# Minibinder variants against a Streptomyces PadR family regulator

An arginine on one of the target's helices is the most distinctive residue of this site, with both helices of a 64-residue minibinder gathered around it. The target is a PadR family transcriptional regulator from Streptomyces.

Target sequence: MSEVRLTTPSFLVLGIIDKLGEASPYDVKVEAARTVAPFWSMPHAQVYAQCDRLLEAGLLSEVRQPGGRNRRLMSLTEEGAAALRGWLADPSFVPVEARERGILKLWFGASPRVHAPVQIDEHRRTLGEYEGLADEVGELLTRGQREALEFGIRYERMMVDFWQWVESREP

Starting binder: GRPRSTEAEIRRKRAEYEAAADAYFAAMRIVDADGTEGNRDRLKRLMYKMRFRYMYLEAILNRR

Modelled complex:
Amino acid sequence: MSEVRLTTPSFLVLGIIDKLGEASPYDVKVEAARTVAPFWSMPHAQVYAQCDRLLEAGLLSEVRQPGGRNRRLMSLTEEGAAALRGWLADPSFVPVEARERGILKLWFGASPRVHAPVQIDEHRRTLGEYEGLADEVGELLTRGQREALEFGIRYERMMVDFWQWVESREP
Amino acid sequence: GRPRSTEAEIRRKRAEYEAAADAYFAAMRIVDADGTEGNRDRLKRLMYKMRFRYMYLEAILNRR
């Protein structure tokens, strides 16, 4: 098989199919959107394109269900599983590109007094939802779900703290 | 506790998830056709709602 240079979208598709066992491209799209989209969102067409590329590269295999359904069901090949394991083991760091519209506005001179209350309210609401989820079903979550929720809680707390600091500096 | 309402709770949470997912995928089709910043902002908000509902539903299903 030809060696193809894999990117994060490639490994996202491999990781999702690995978790599901076998999946159609539609199943991958749905699962990505409802699980990992906050960390890495992919356009709809990119999911299908990556599935096709990985099939062509021999990292996925597929079967077609006969009859009226005729769905494409994909699973990892041994090569695909090895590529995923290698990626998961790689500790390389890449800086995050944060898209913080509120910070951008502050940079260009927007009023902290106008913006901070809205930012605080929205982040507090989200934090409350996350803390409620943790309180109600936290012990039922998988390790990955717990780690993602903890990340969200810490992120929202930091954002509340930051915008409160911004607000306190505006006379 | 409320062990007695577990089946009713699952039915309710599944319906909540399905409604949120329907809204998300309808908004995704809109963004695919017309990807304005406003449409993308709405899609992002719906994604978080759907994901929250899904995590809750998955968790209570695992309890069964």

Every structure and outcome here is a computed view of the interface, and none is a laboratory measurement.

That arginine is the target's Arg34, and in the starting design it forms hydrogen bonds with the binder's Tyr17 and Tyr54. The binder's second helix supplies most of the interface, covering target residues Ala33 to Pro38, reaching Arg101, and lying along a largely nonpolar patch made of Leu133, Val137, Leu140 and Leu141. Each step makes a mutation in the binder and compares the result with the current lead, meaning the best design so far.

Step 1. M55Q: a worse binder, by prediction. Met55, on the binder's second helix, rests against the target's Leu133 and Leu141. With glutamine there, the binder has no reliably predicted placement, so its new contacts cannot be read. Glutamine is close to methionine in length but ends in a polar amide, which probably makes it a poor neighbour for leucines. Met55 stays.

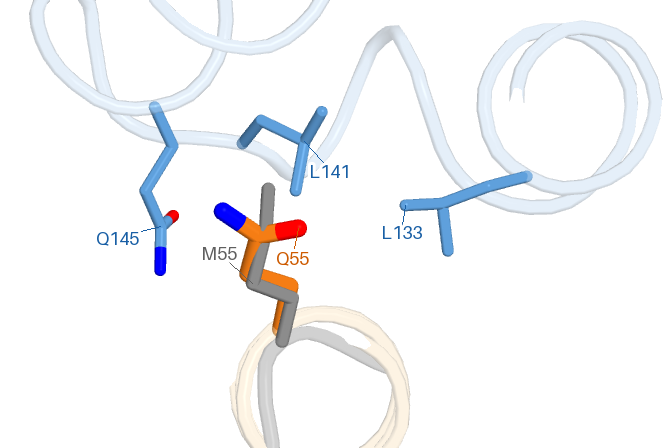
M55Q, with the variant overlaid on the earlier design's pose, showing the old side chain in gray, the new one in orange, and target residues Leu133, Leu141 and Gln145 in blue. These views use one predicted model apiece and draw its polar contacts as dashes; the text counts only contacts that most of the models share.

Step 2. Adding D41E to the binder is expected to make binding weaker. Asp41, early in the second helix, forms a salt bridge with the target's Arg101, whereas the variant's position on the target is uncertain. Glutamate keeps the charge and adds a methylene group, which suggests that reach and geometry matter here as well as charge. The lead keeps Asp41.

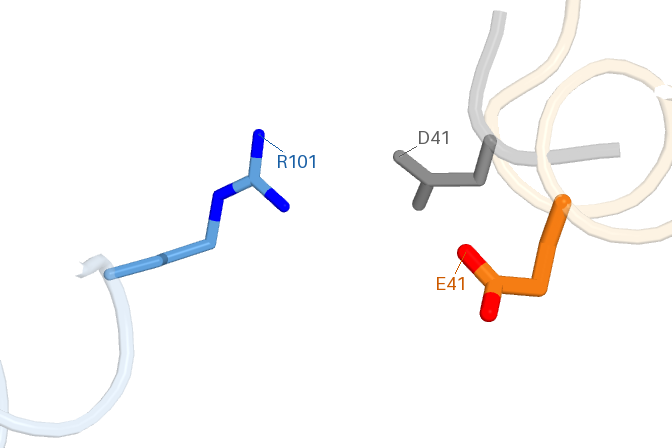
D41E beside the target's Arg101.

Step 3. Basically, F25L pushes predicted binding downward. Phe25, on the first helix, lies against the target's Val30, and the leucine variant yields no dependable arrangement of the complex. Leucine is still hydrophobic, so the likely loss is the broad, flat ring, which can cover more of the target's surface. The mutation is dropped.

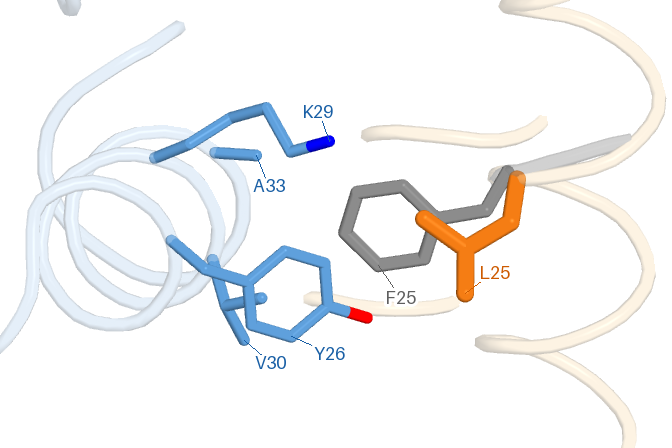
F25L, with the variant overlaid on the earlier design's pose, near target residues Tyr26, Lys29, Val30 and Ala33.

Step 4. If the binder acquires M28E, the complex is predicted to be more stable. Met28, on the first helix, touches the target's His44. Glu28 trades that contact for a salt bridge with the target's Lys29, and elsewhere the binder's Tyr54 gains a hydrogen bond to the target's Glu31. A carboxylate plausibly suits this spot better than a nonpolar chain because a positive charge is within reach. M28E is carried forward in the current lead.

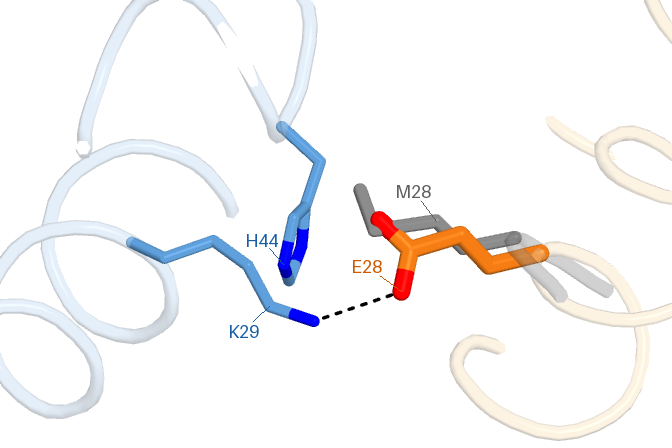
M28E with target residues Lys29 and His44.

Step 5. R2H versus the current lead: equivalent in predicted binding. In the lead, Arg2 in the binder's N-terminal loop hydrogen-bonds to the backbone of the target's Glu136, touches Val137 and Glu139, and bonds to Glu139 through its own backbone. His2 keeps the bond to Glu136 and lies against Glu136 and Glu139. The backbone bond to Glu139 disappears, as does the bond from the binder's Tyr54 to the target's Glu31, with no evident net cost. The loop seems tolerant of this exchange, and Arg2 is retained.

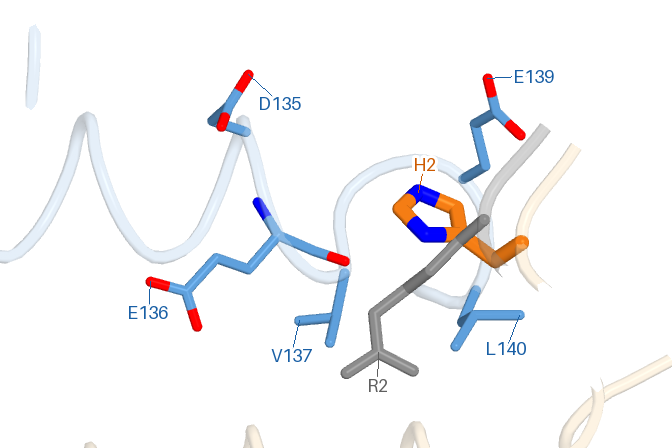
R2H near target residues Asp135, Glu136, Val137, Glu139 and Leu140.

Step 6. Put simply, E58W is predicted to make this binder stick to the target far less tightly. In the lead, Glu58 on the second helix forms a salt bridge with the target's Lys19 and a hydrogen bond with Gln145, although it also sits near the like charge of Glu31. The tryptophan variant cannot be placed with any certainty. Removing the repulsion apparently does not make up for losing the charge pair and putting a bulky ring among polar partners. Glu58 stays.

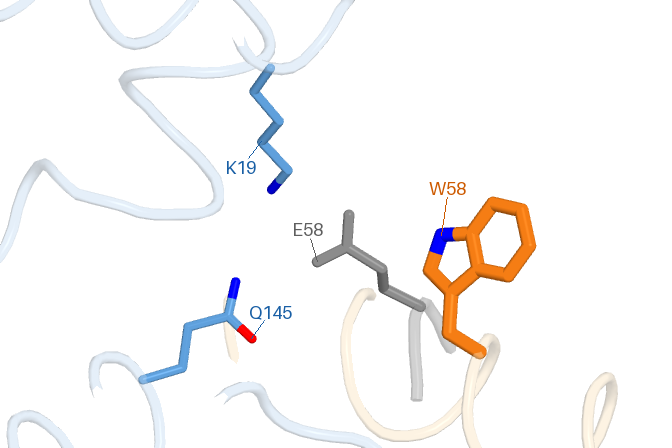
E58W with target residues Lys19 and Gln145.

Step 7. Y54F: a worse binder, as modelled. Tyr54, on the second helix, lies against the target's Arg34 and Thr35 and hydrogen-bonds to Glu31 and Arg34. Phe54 preserves the packing but makes neither bond. The side chains differ only by a hydroxyl, so that group appears to matter. Since the Glu31 bond vanishes in step 5 without a penalty, the bond to Arg34 may be the more valuable one. The lead keeps Tyr54.

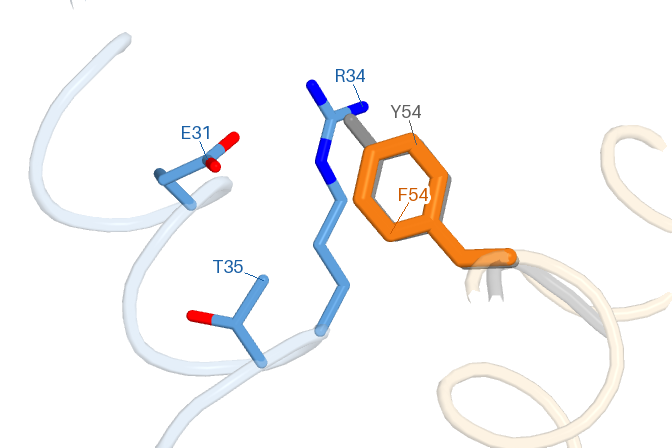
Y54F with target residues Glu31, Arg34 and Thr35.

Step 8. Adding R63N to the binder is expected to make binding tighter. Arg63, at the end of the second helix, has no lasting contact with the target. Asn63 settles against the target's Leu140, and the binder's Arg2 now touches that leucine too. A short, neutral side chain may fit beside Leu140 more easily than a long, charged one, and may also let Arg2 approach. The current lead becomes M28E/R63N.

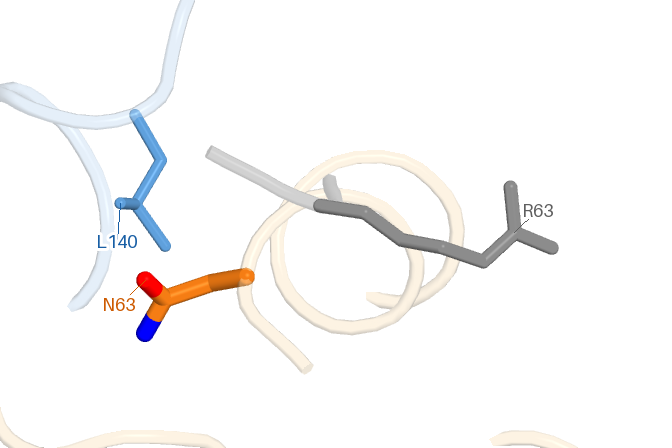
R63N beside the target's Leu140, with the old binder overlaid on the new pose.

Step 9. Basically, E37D moves predicted binding neither up nor down. Glu37, near the start of the second helix, only grazes the target's Arg101, and the shorter Asp37 makes no persistent contact. So marginal an interaction probably contributes little, in contrast to the salt bridge that the binder's Asp41 makes with the same arginine. Glu37 remains.

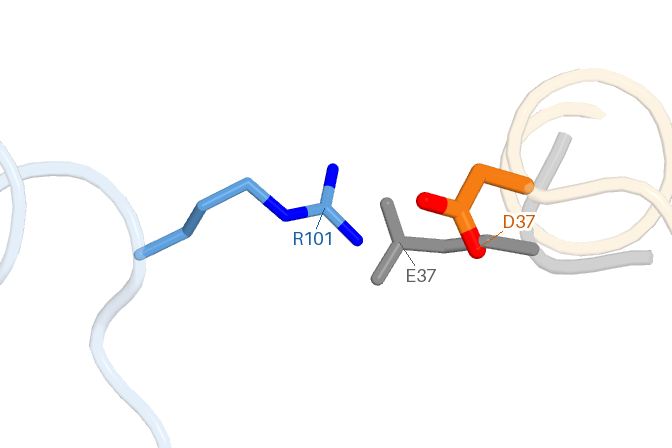
E37D near the target's Arg101.

Step 10. If the binder acquires Y48A, the modelled complex is less stable. Tyr48, midway along the second helix, leans on the target's Pro38, and alanine no longer holds that contact. The binder's Met47 also loses touch with Pro38, while its Lys44 comes close to the like charge of the target's Arg101. Aromatic rings pack well against proline, and this one may also keep its neighbours in position. The mutation is set aside.

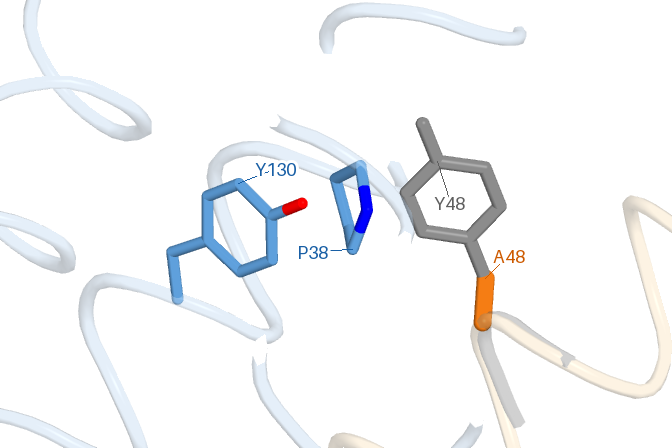
Y48A with target residues Pro38 and Tyr130.

Step 11. G1Y versus the current lead: equivalent in computed binding. Gly1, at the binder's N-terminus, just brushes the target's Glu139. Tyr1 forms a hydrogen bond to that glutamate, but through its backbone, and the ring finds no partner. A bond at a presumably mobile chain end may be worth little. Gly1 stays.

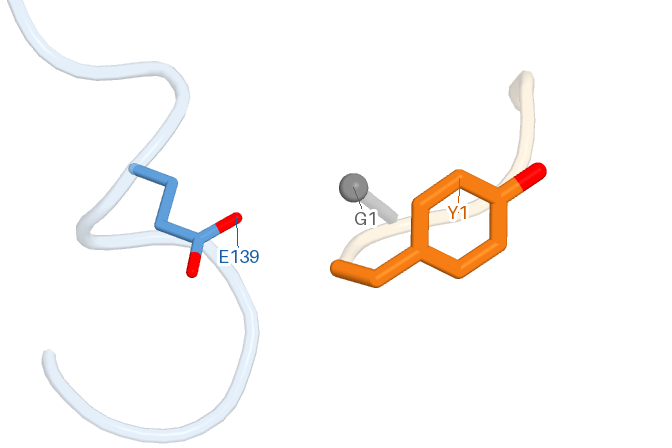
G1Y beside the target's Glu139.

Step 12. Put simply, Y56W is predicted to leave this binder sticking to the target about as before. Tyr56, on the second helix, covers the target's Leu133, Glu136 and Val137 and hydrogen-bonds to Glu136. Trp56 covers the same residues without the bond. Either aromatic packing is what counts here, or the larger ring offsets the missing hydroxyl. With no gain, the lead keeps Tyr56.

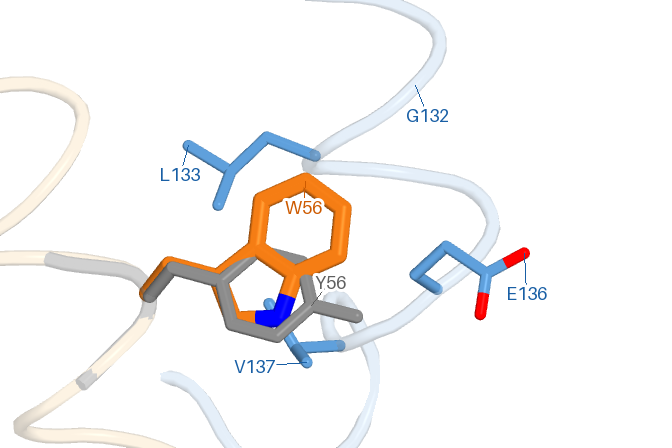
Y56W with target residues Gly132, Leu133, Glu136 and Val137.

Step 13. A59V: a worse binder, by prediction. Ala59, late in the second helix, sits against the target's Val137 and Leu140, and Val59 touches the same residues, so the contacts alone do not explain the result. Valine branches at its beta carbon, which could crowd a close fit and is generally less favourable in a helix than alanine. Ala59 is retained.

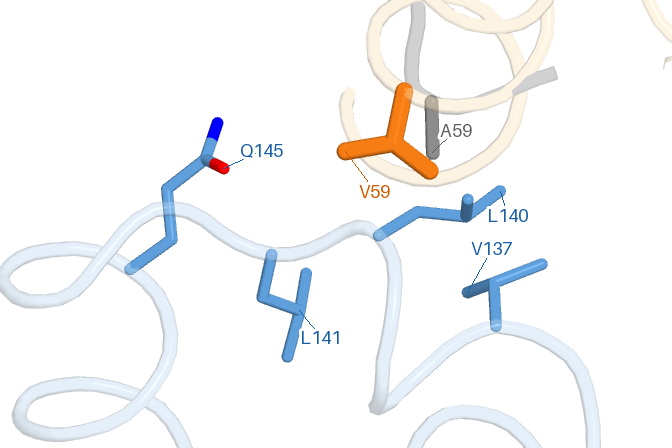
A59V with target residues Val137, Leu140, Leu141 and Gln145.

Step 14. Adding R51H to the binder is expected to make binding far tighter. Arg51, in the middle of the second helix, lies across the target's Arg34, Thr35 and Pro38 and hydrogen-bonds to the backbone of Thr35. His51 stays against Thr35 and Pro38 and bonds to the backbones of both Arg34 and Thr35. Elsewhere, the binder's Arg53 gains a salt bridge with the target's Glu129, and the binder's Met55 gains contact with the target's Gln145. The compact ring probably fits this stretch of backbone better and lets the surrounding helix seat more closely. The current lead becomes M28E/R51H/R63N.

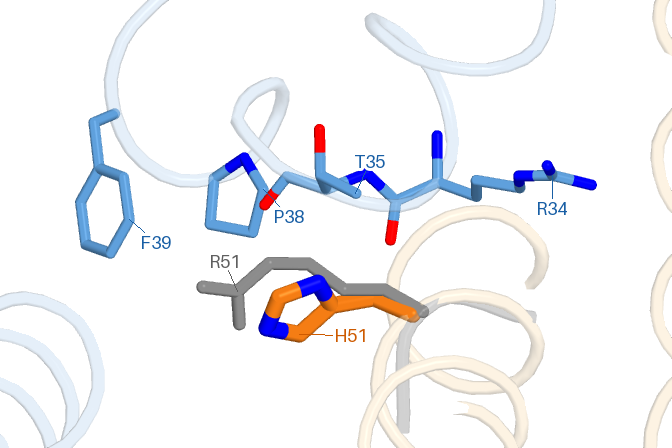
R51H with target residues Arg34, Thr35, Pro38 and Phe39.

Step 15. Basically, A59I pushes predicted binding downward. Ile59 keeps alanine's contacts with the target's Val137 and Leu140 and extends to Leu141, while the binder's Arg2 picks up Val137. The added contacts do not account for a decline. Isoleucine is beta-branched like the valine of step 13, so crowding or poorer helix formation would fit both results. Ala59 stays.

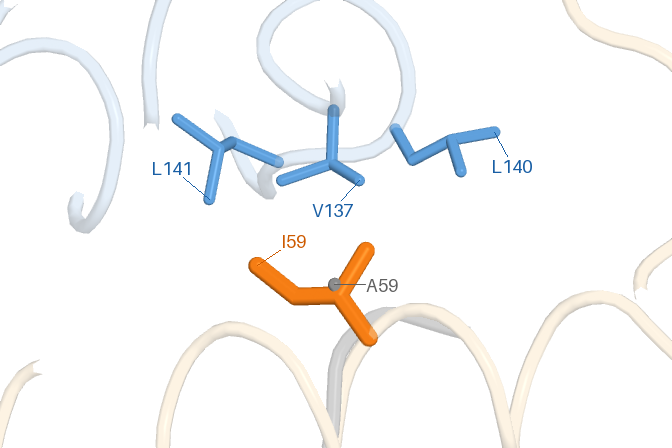
A59I with target residues Val137, Leu140 and Leu141.

Step 16. If the binder acquires G1L, the complex is predicted to be about as stable as before. Leu1, like the glycine it replaces, makes only glancing contact with the target's Glu139. Together with the tyrosine of step 11, this suggests that the terminal side chain has little part in the interface. The mutation is not carried forward.

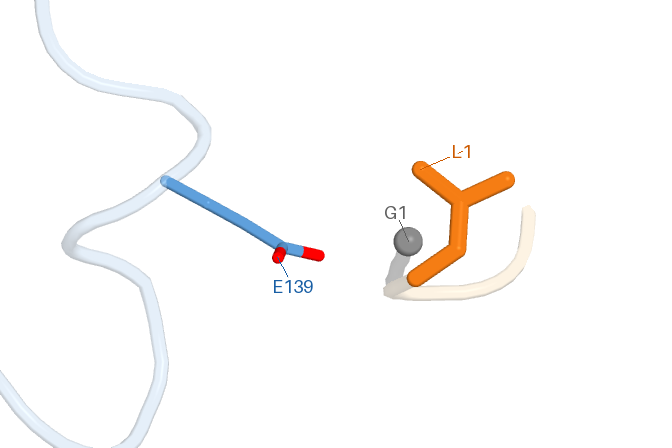
G1L beside the target's Glu139.

The best design overall is M28E/R51H/R63N. It is predicted to bind far better than the starting design, and its interface is modelled with confidence.

Final binder: GRPRSTEAEIRRKRAEYEAAADAYFAAERIVDADGTEGNRDRLKRLMYKMHFRYMYLEAILNNR

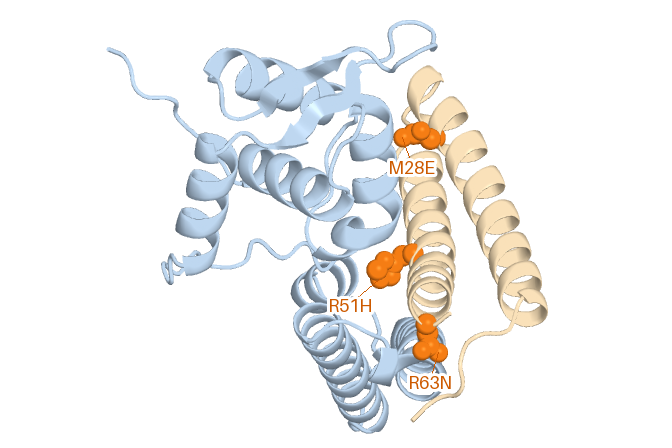
The whole final complex, with the target in pale blue, the binder in pale orange, and the side chains that differ from the start as orange spheres.

The predictions favor a binder whose second helix fits closely against the target's Arg34, Thr35 and Pro38. On the binder, that means histidine at 51 to bond with the target's backbone, tyrosine at 54 with its hydroxyl intact, and a large side chain such as tyrosine at 48 to cover the proline. Against the target's nonpolar patch from Leu133 to Leu141, they favor methionine at 55, tyrosine or tryptophan at 56, a small alanine at 59, and asparagine over arginine at 63. On the first helix, phenylalanine at 25 is preferred to leucine against the target's Val30.

Around this core, the predictions favor acidic binder residues facing the target's positive charges: Glu28 to Lys29, Asp41 to Arg101 and Glu58 to Lys19. Binder positions 1, 2 and 37 are indifferent to the substitutions tried. The changes to avoid, on these predictions, are a polar amide at 55, a longer acid at 41, a bulky aromatic at 58, beta-branched side chains at 59, and removal of the rings at 25 and 48 or the hydroxyl at 54.